# Designing a minibinder against a ZBED5-like protein

The target is zinc finger BED domain-containing protein 5-like, from Palaemon carinicauda.

Target sequence: MYSSYSSRRRNSIFRDLEDEEFISRLAYLSDIFGALNHLNLSFQGPDCTVTEFISKLGAFVRKLDMWMKNVESKRYGMFELLTTLEREPTNEFAQEIVHHLSLLKTELKHHFPEVTCAYVANPSSVDPADLLLGPGNKWNL

Starting binder: MTVEEIAKKFYENIKNMPKGGKISSLYPAPYDDVKRLLKAKPELRGEYLDLPMEELEYLDKIINS

Structure prediction before any mutation:
């Protein structure tokens, strides 16, 4: 009649796929990778000049600024996958998104300083191949 | 949308990222998130996250450390 019991099977408390914050992070990262893939494809046209390249980068920087403002206003419509979740990002996650978008803007200006300088005054000094053939594949560990 | 559908979209976008050039340095390093996903759902490594062999070997090392 007795069940001497006592199991320590607390099994469900740490499953990552049930962690709503983790799922939101995956959705956000996927949306960011998609946006960067789209930007990269826009540079591959046969008629992308140095001026057009710099213009597209500048437009992307302005888009990042707009996205940061939208997130600060709790608007996430620019993130297609993130918005399909039935859960609004927490304030902490929203702050992480804004911080990441700010870092992305900084990184873009670091690797493509032409976008922040008056290259319009001397665009002939910029070689498009130097802009596109830089080092680094982040998966190249 | 299910977690599996999100993971598949995530993989598709990683698969399509450029492998070199300055633009590739703008991409975040998703290693911790991929590690957590594959620990929770190991079957995705073979069916849904078809990463290059080198990246799979690196992730295996990290996941098993």
């Amino acid at each position: 009649m007795y069940s001497s019991y006592s199991s320590r099977r607390r099994n469900s408390i740490f499953r990552d796929l049930e962690d709503e914050e983790f799922i939101s992070r995956l959705a956000y990262l996927s949306d960011i990778f998609g946006a960067l893939n789209h930007l990269n494809l826009s540079f591959q046209g046969p008629d992308c000049t140095v001026t057009e390249f710099i213009s597209k980068l500048g437009a992307f920087v302005r888009k990042l600024d707009m996205w940061m403002k939208n997130v600060e206003s709790k608007r996430y419509g620019m993130f297609e996958l993130l918005t399909t979740l039935e859960r609004e990002p927490t304030n902490e996650f929203a702050q992480e998104i804004v911080h990441h978008l700010s870092l992305l803007k900084t990184e873009l200006k670091h690797h493509f300083p032409e976008v922040t300088c008056a290259y319009v005054a001397n665009p002939s000094s910029v070689d498009p191949a130097d802009l596109l053939l830089g080092p680094g594949n982040k998966w190249n560990l | 949308m299910t977690v599996e559908e999100i993971a598949k979209k995530f993989y598709e976008n990683i698969k399509n990222m450029p492998k070199g050039g300055k633009i590739s340095s703008l991409y975040p390093a998703p290693y911790d998130d991929v590690k957590r996903l594959l620990k929770a759902k190991p079957e995705l490594r073979g069916e849904y996250l078809d990463l290059p062999m080198e990246e799979l070997e690196y992730l295996d090392k990290i996941i098993n450390s």

Every structure and binding effect described here is computed rather than measured.

## The central loop and its flanking helices

Q: Binder Tyr27 lies against target Phe33, Leu36 and Asn37, hydrogen-bonding to the latter two. Binder Lys22 bonds to the target's His111 backbone and touches Phe112, while binder Lys19 has no steady partner. What does p.Lys19Ser + p.Lys22Tyr + p.Tyr27Leu do?

A: Computed binding goes down sharply, and no reliable pose emerges. Lost hydrogen bonds may contribute, but the three changes cannot be separated.

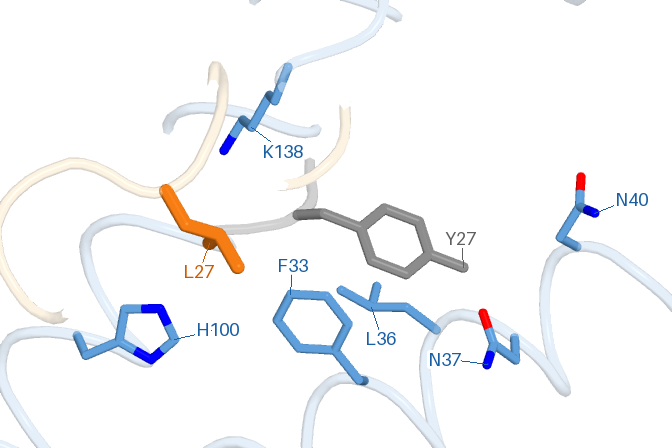
Binder p.Tyr27Leu on the earlier pose near target Phe33, Leu36 and Asn37, with the old side chain gray, the new one orange and target residues blue. Each close-up shows one of several predicted models, with close polar atoms joined by dashes; the discussion ignores those that don't recur across predictions.

Q: How does p.Tyr27Asp fare, replacing that same tyrosine alone?

A: The calculation strongly disfavors it, leaving the binder's placement uncertain. Aspartate is probably too short and too charged to replace a ring beside target Phe33 and Leu36.

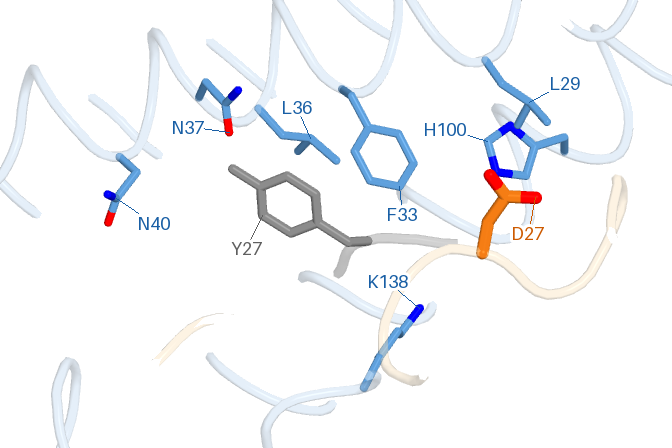
Binder p.Tyr27Asp on the earlier pose, near target Phe33, Leu36 and Asn37.

Q: In the binder's loop, Pro18 rests on target Asn40. What follows from p.Pro18Thr?

A: Predicted binding is much weaker, with no dependable pose. Proline's rigidity may hold the loop in a shape that fits the target.

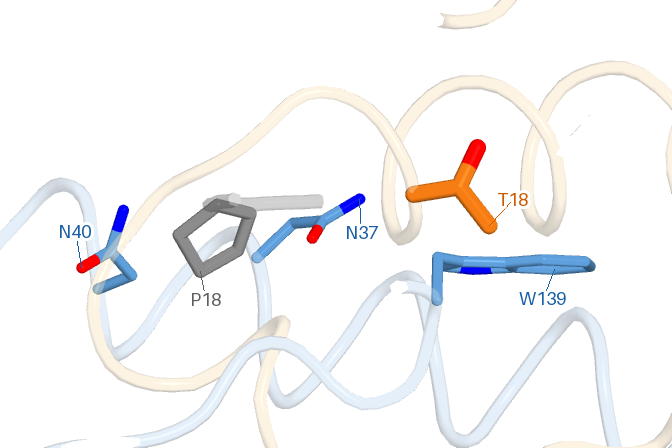
Binder p.Pro18Thr on the earlier pose, near target Asn37 and Asn40.

Q: Binder Ile23 nestles among target Leu39, Asn40, Phe43 and Phe112. What happens with p.Ile23Gln?

A: The design comes out far behind in the prediction and cannot be placed reliably. A polar amide likely suits this mostly oily patch poorly.

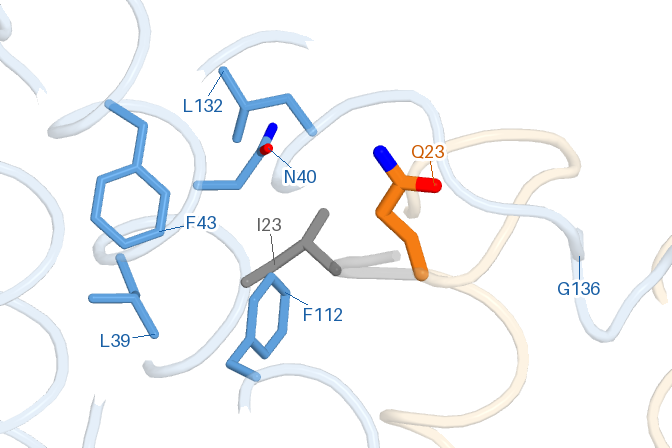
Binder p.Ile23Gln on the earlier pose, near target Leu39, Phe43 and Phe112.

Q: Binder Phe10 touches target Leu26, Leu29 and Ser30, binder Ala40 touches target Leu17, and binder Glu55 has no steady contact. What about p.Phe10Met + p.Ala40Arg + p.Glu55Asn?

A: The combination is predicted to destabilize the complex greatly, and no clear pose remains. Losing the ring or placing a charge beside target Leu17 could be responsible.

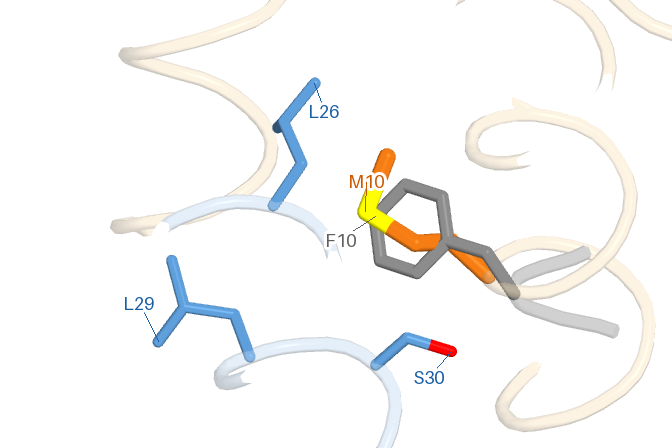
Binder p.Phe10Met with target Leu26, Leu29 and Ser30.

Q: Binder Gly21 sits in the loop without a lasting target contact. How does p.Gly21His compare with the running best?

A: Computed binding goes far down, and the pose is uncertain. Lost contacts cannot explain this, but the loop may need glycine's small size or backbone freedom.

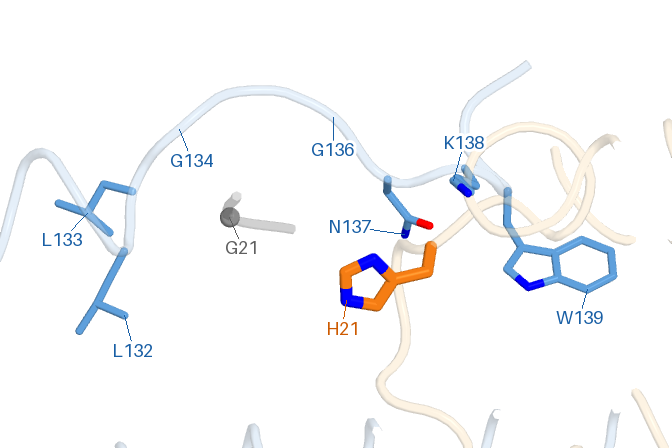
Binder p.Gly21His on the earlier pose, near target Leu132, Leu133 and Trp139.

Q: In the binder's second helix, Arg36 forms a salt bridge with target Asp16 and touches target Phe22. What is the effect of p.Arg36Ala?

A: Predicted binding is far weaker, without a trustworthy pose. Alanine has neither arginine's charge nor its reach, which the starting arrangement seems to need.

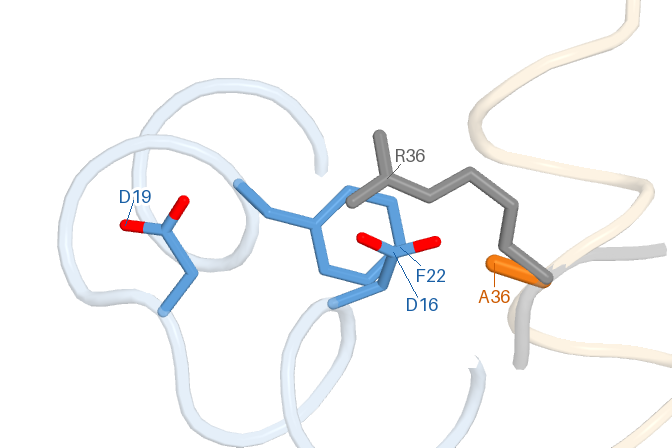
Binder p.Arg36Ala with target Asp16, Asp19 and Phe22.

Q: What does p.Gly21Asp do at the binder's loop glycine, which has no steady partner?

A: It is heavily disfavored by the calculation, with no settled pose, so the starting binder remains the running best. Histidine and aspartate fare alike, suggesting that glycine itself matters.

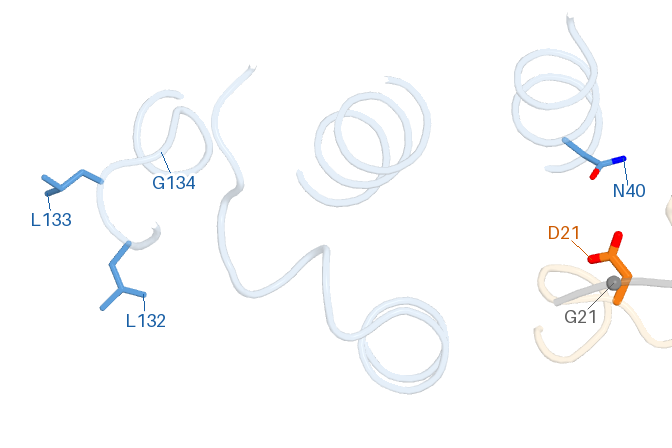
Binder p.Gly21Asp with target Asn40, Leu132 and Leu133.

## The helical faces

Q: Binder Asn13 hydrogen-bonds to target Ser30 and Asn37 and touches Phe33. Binder Pro28 meets target Leu29, Ile32 and Phe33, while binder Asp33 pairs with target Arg25 and touches Phe22 and Leu29. What comes of p.Asn13Lys + p.Pro28Lys + p.Asp33Tyr?

A: Computed binding goes up, and this becomes the running best. In a shifted pose, binder Tyr33 lies against target Arg25, Tyr28, Leu29 and His100 and hydrogen-bonds to Glu96. Binder Lys13 touches target Ser30 and Gly34 and keeps the backbone bond to Asn37, while binder Lys28 only grazes target Glu107. The backbone of binder Ala29 gains a bond to target His100. The tyrosine's broad contact plausibly helps, although no change is tested alone.

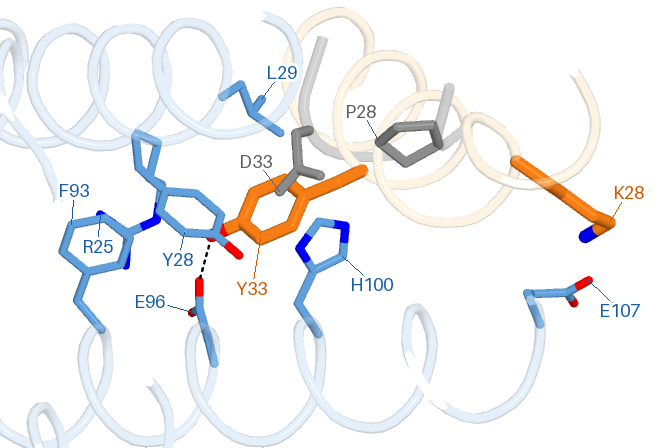
Binder p.Asp33Tyr + p.Pro28Lys, with the old binder overlaid on the new pose, near target Tyr28, Glu96, His100 and Glu107.

Q: Leu49, in the binder's third helix, touches target Phe22. What does p.Leu49Ile do?

A: Predicted binding is essentially unchanged, and the running best keeps leucine. Isoleucine also reaches target Phe22, so either hydrophobic shape appears adequate.

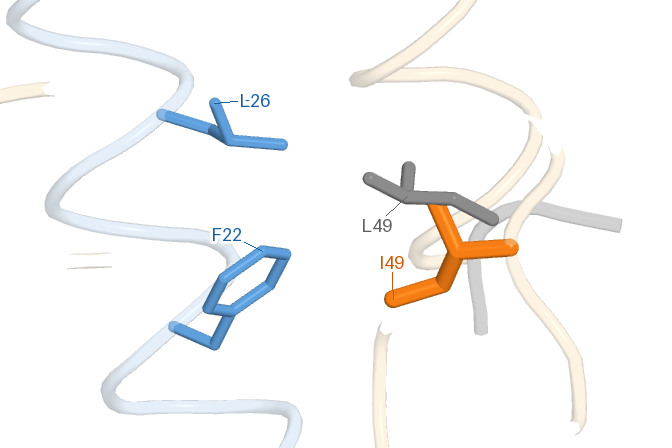
Binder p.Leu49Ile with target Phe22 and Leu26.

Q: Ala7, in the binder's first helix, just brushes target Leu26. How does p.Ala7Gln fare?

A: It comes out ahead in the prediction and is carried forward. Glutamine makes the same marginal contact, so the contacts do not explain the gain.

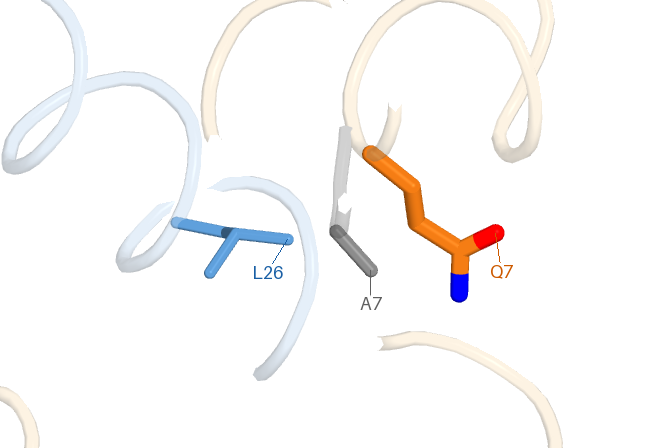
Binder p.Ala7Gln with target Leu26.

Q: Binder Pro30 now sits against target Ile32, Phe33, Leu36 and His100. What happens with p.Pro30Ile?

A: Predicted binding is much weaker, so proline stays. Isoleucine loses target His100 but keeps the other partners, and binder Tyr33 gains packing against target Glu96. Proline's compact ring or backbone constraint may matter more than hydrophobicity alone.

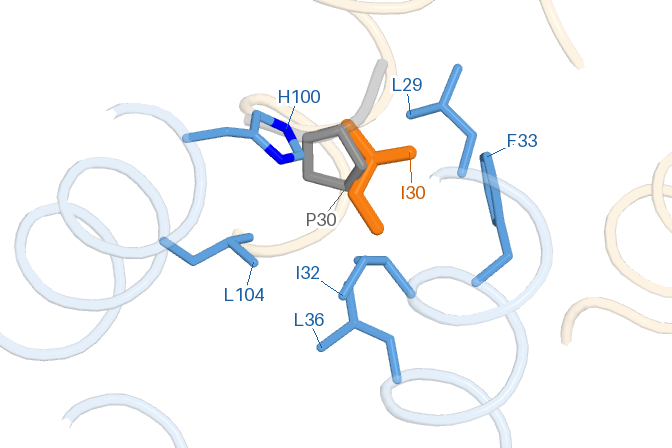
Binder p.Pro30Ile with target Ile32, Phe33, Leu36 and His100.

Q: Binder Leu37 fits against target Phe22, Arg25 and Leu26. What follows from p.Leu37Phe?

A: Computed binding goes down steeply, and leucine is retained. Phenylalanine loses target Leu26. Binder Tyr33 gains contacts, but binder Ala29, Val34 and Lys41 lose theirs with target His100, Phe33 and Phe22, respectively. The larger ring probably disturbs the seating of the helix.

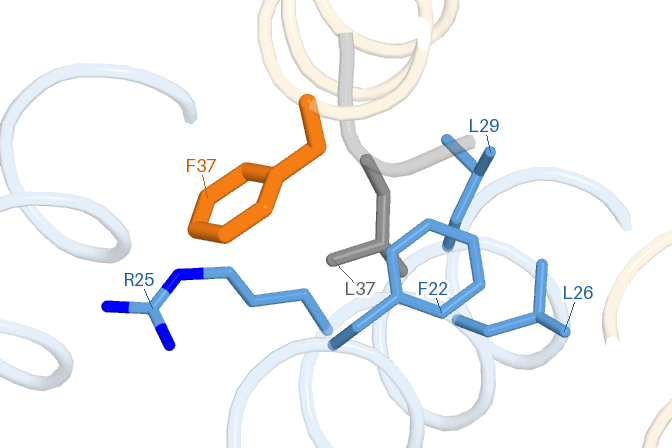
Binder p.Leu37Phe with target Phe22, Arg25 and Leu26.

## The loops and interface edges

Q: Binder Ile23 now contacts target Leu39, Asn40, Phe43, Phe53 and Phe112, and binder Lys41 contacts target Glu18 and Phe22. What does p.Ile23Met + p.Lys41Asn do?

A: The pair is predicted to stabilize the complex and joins the running best. Binder Met23 touches target Asn40, Phe43 and Phe112, and binder Asn41 keeps target Phe22. Binder Leu44 gains target Asp19, while binder Lys13 loses target Ser30. Flexible, nonpolar methionine may suit the aromatic patch, but the contacts give no clear explanation and neither change is isolated.

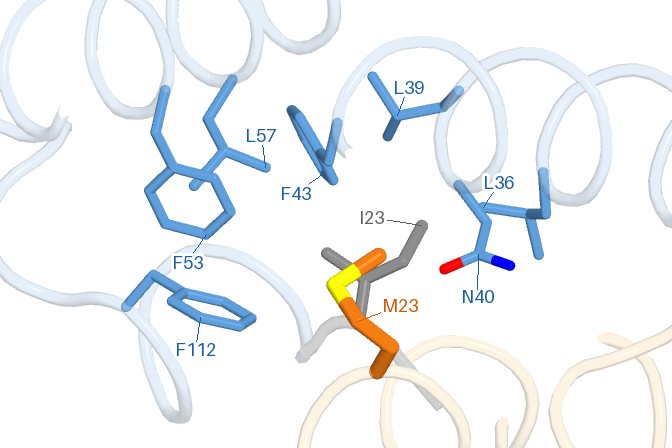
Binder p.Ile23Met with target Asn40, Phe43, Phe53 and Phe112.

Q: Binder Phe10 covers target Leu26, Leu29, Ser30 and Phe33, the last shared with binder Ile14. Binder Ala29 touches target Leu103 and Leu104 and bonds through its backbone to His100. What about p.Phe10Ser + p.Ile14Leu + p.Ala29Pro?

A: This design falls far behind in the prediction, lacks a credible pose and is dropped. Serine removes a large hydrophobic surface, and proline may disrupt the backbone bond; either could contribute.

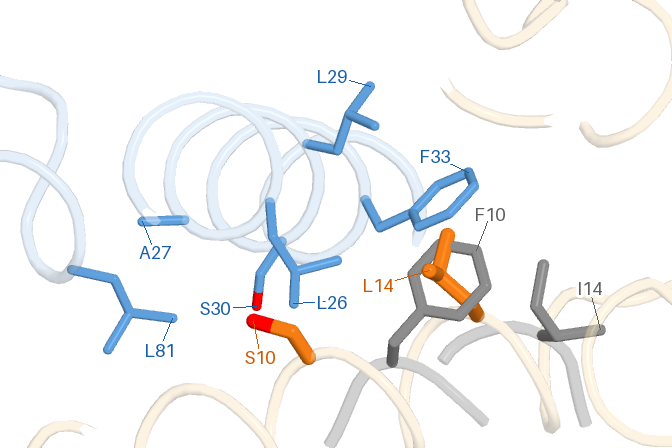
Binder p.Phe10Ser + p.Ile14Leu with target Leu26, Leu29, Ser30 and Phe33.

Q: Binder Val3 touches target Ile23, binder Lys22 engages target His111 and Phe112, and binder Met23 meets target Asn40, Phe43 and Phe112. How does p.Val3Met + p.Lys22Ile + p.Met23Glu compare?

A: It is disfavored by the calculation and is not kept. Binder Met3 adds target Asp19 and Phe22, but binder Ile22 has no steady partner and Glu23 only skims target Asn40. Binder Pro18, Leu44 and Tyr48 also lose contacts, while Gln7 and Tyr27 gain some. As with glutamine, polarity at binder position 23 is a plausible cost, though it is not isolated here.

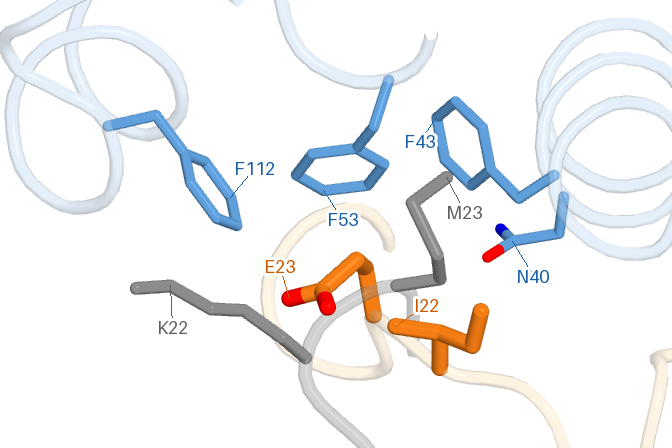
Binder p.Lys22Ile + p.Met23Glu, with the old binder overlaid on the new pose, near target Asn40, Phe43 and Phe112.

Q: Pro52, in the binder's third helix, makes no lasting target contact. What is the effect of p.Pro52Ala?

A: Predicted binding is stronger, and the change is kept. Alanine has no steady partner either. Binder Val3 gains target Asp19 and Phe22, binder Met1 trades target Leu81 for Leu85, and binder Phe10 and Lys22 lose some packing. The effect is presumably indirect, perhaps through a more regular helix.

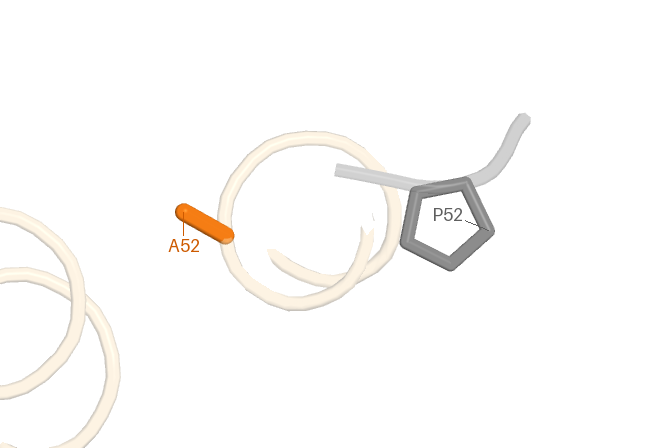
Binder p.Pro52Ala, with the old binder overlaid on the new pose and no target residue close enough to draw.

## The whole interface

The best design overall carries p.Ala7Gln + p.Asn13Lys + p.Ile23Met + p.Pro28Lys + p.Asp33Tyr + p.Lys41Asn + p.Pro52Ala. Its predicted binding is far stronger than the starting binder's, and its interface is modelled with confidence.

Final sequence: MTVEEIQKKFYEKIKNMPKGGKMSSLYKAPYDYVKRLLKANPELRGEYLDLAMEELEYLDKIINS

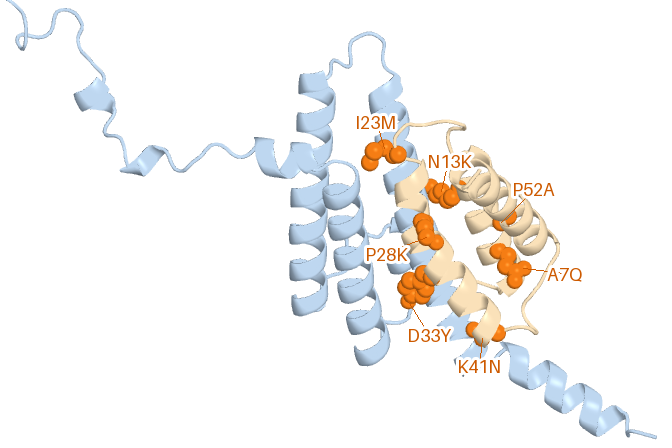
The whole final complex, with the target pale blue, the binder pale orange and side chains that differ from the start as orange spheres.

The predictions favor a closely fitted hydrophobic face over target Phe22, Leu26, Leu29, Ile32 and Phe33. The binder supplies it through aromatic Phe10, compact Pro30 and aliphatic Leu37, although Phe10 is only changed in combinations. Binder Tyr27 and Tyr33 combine ring packing with hydrogen bonds to target Asn37 and Glu96, respectively.

In the binder's loop, the calculations favor Pro18, Gly21 and a nonpolar side chain at position 23, facing target Phe43 and Phe112. They also prefer binder Gln7 and Ala52, despite little or no direct contact. Binder Arg36 matters in the starting pose but has no steady contact in the final one.

The predictions argue against polar residues at binder position 23, aspartate at 27, isoleucine at 30, a bulky ring at 37, and replacing the loop's Pro18 or Gly21.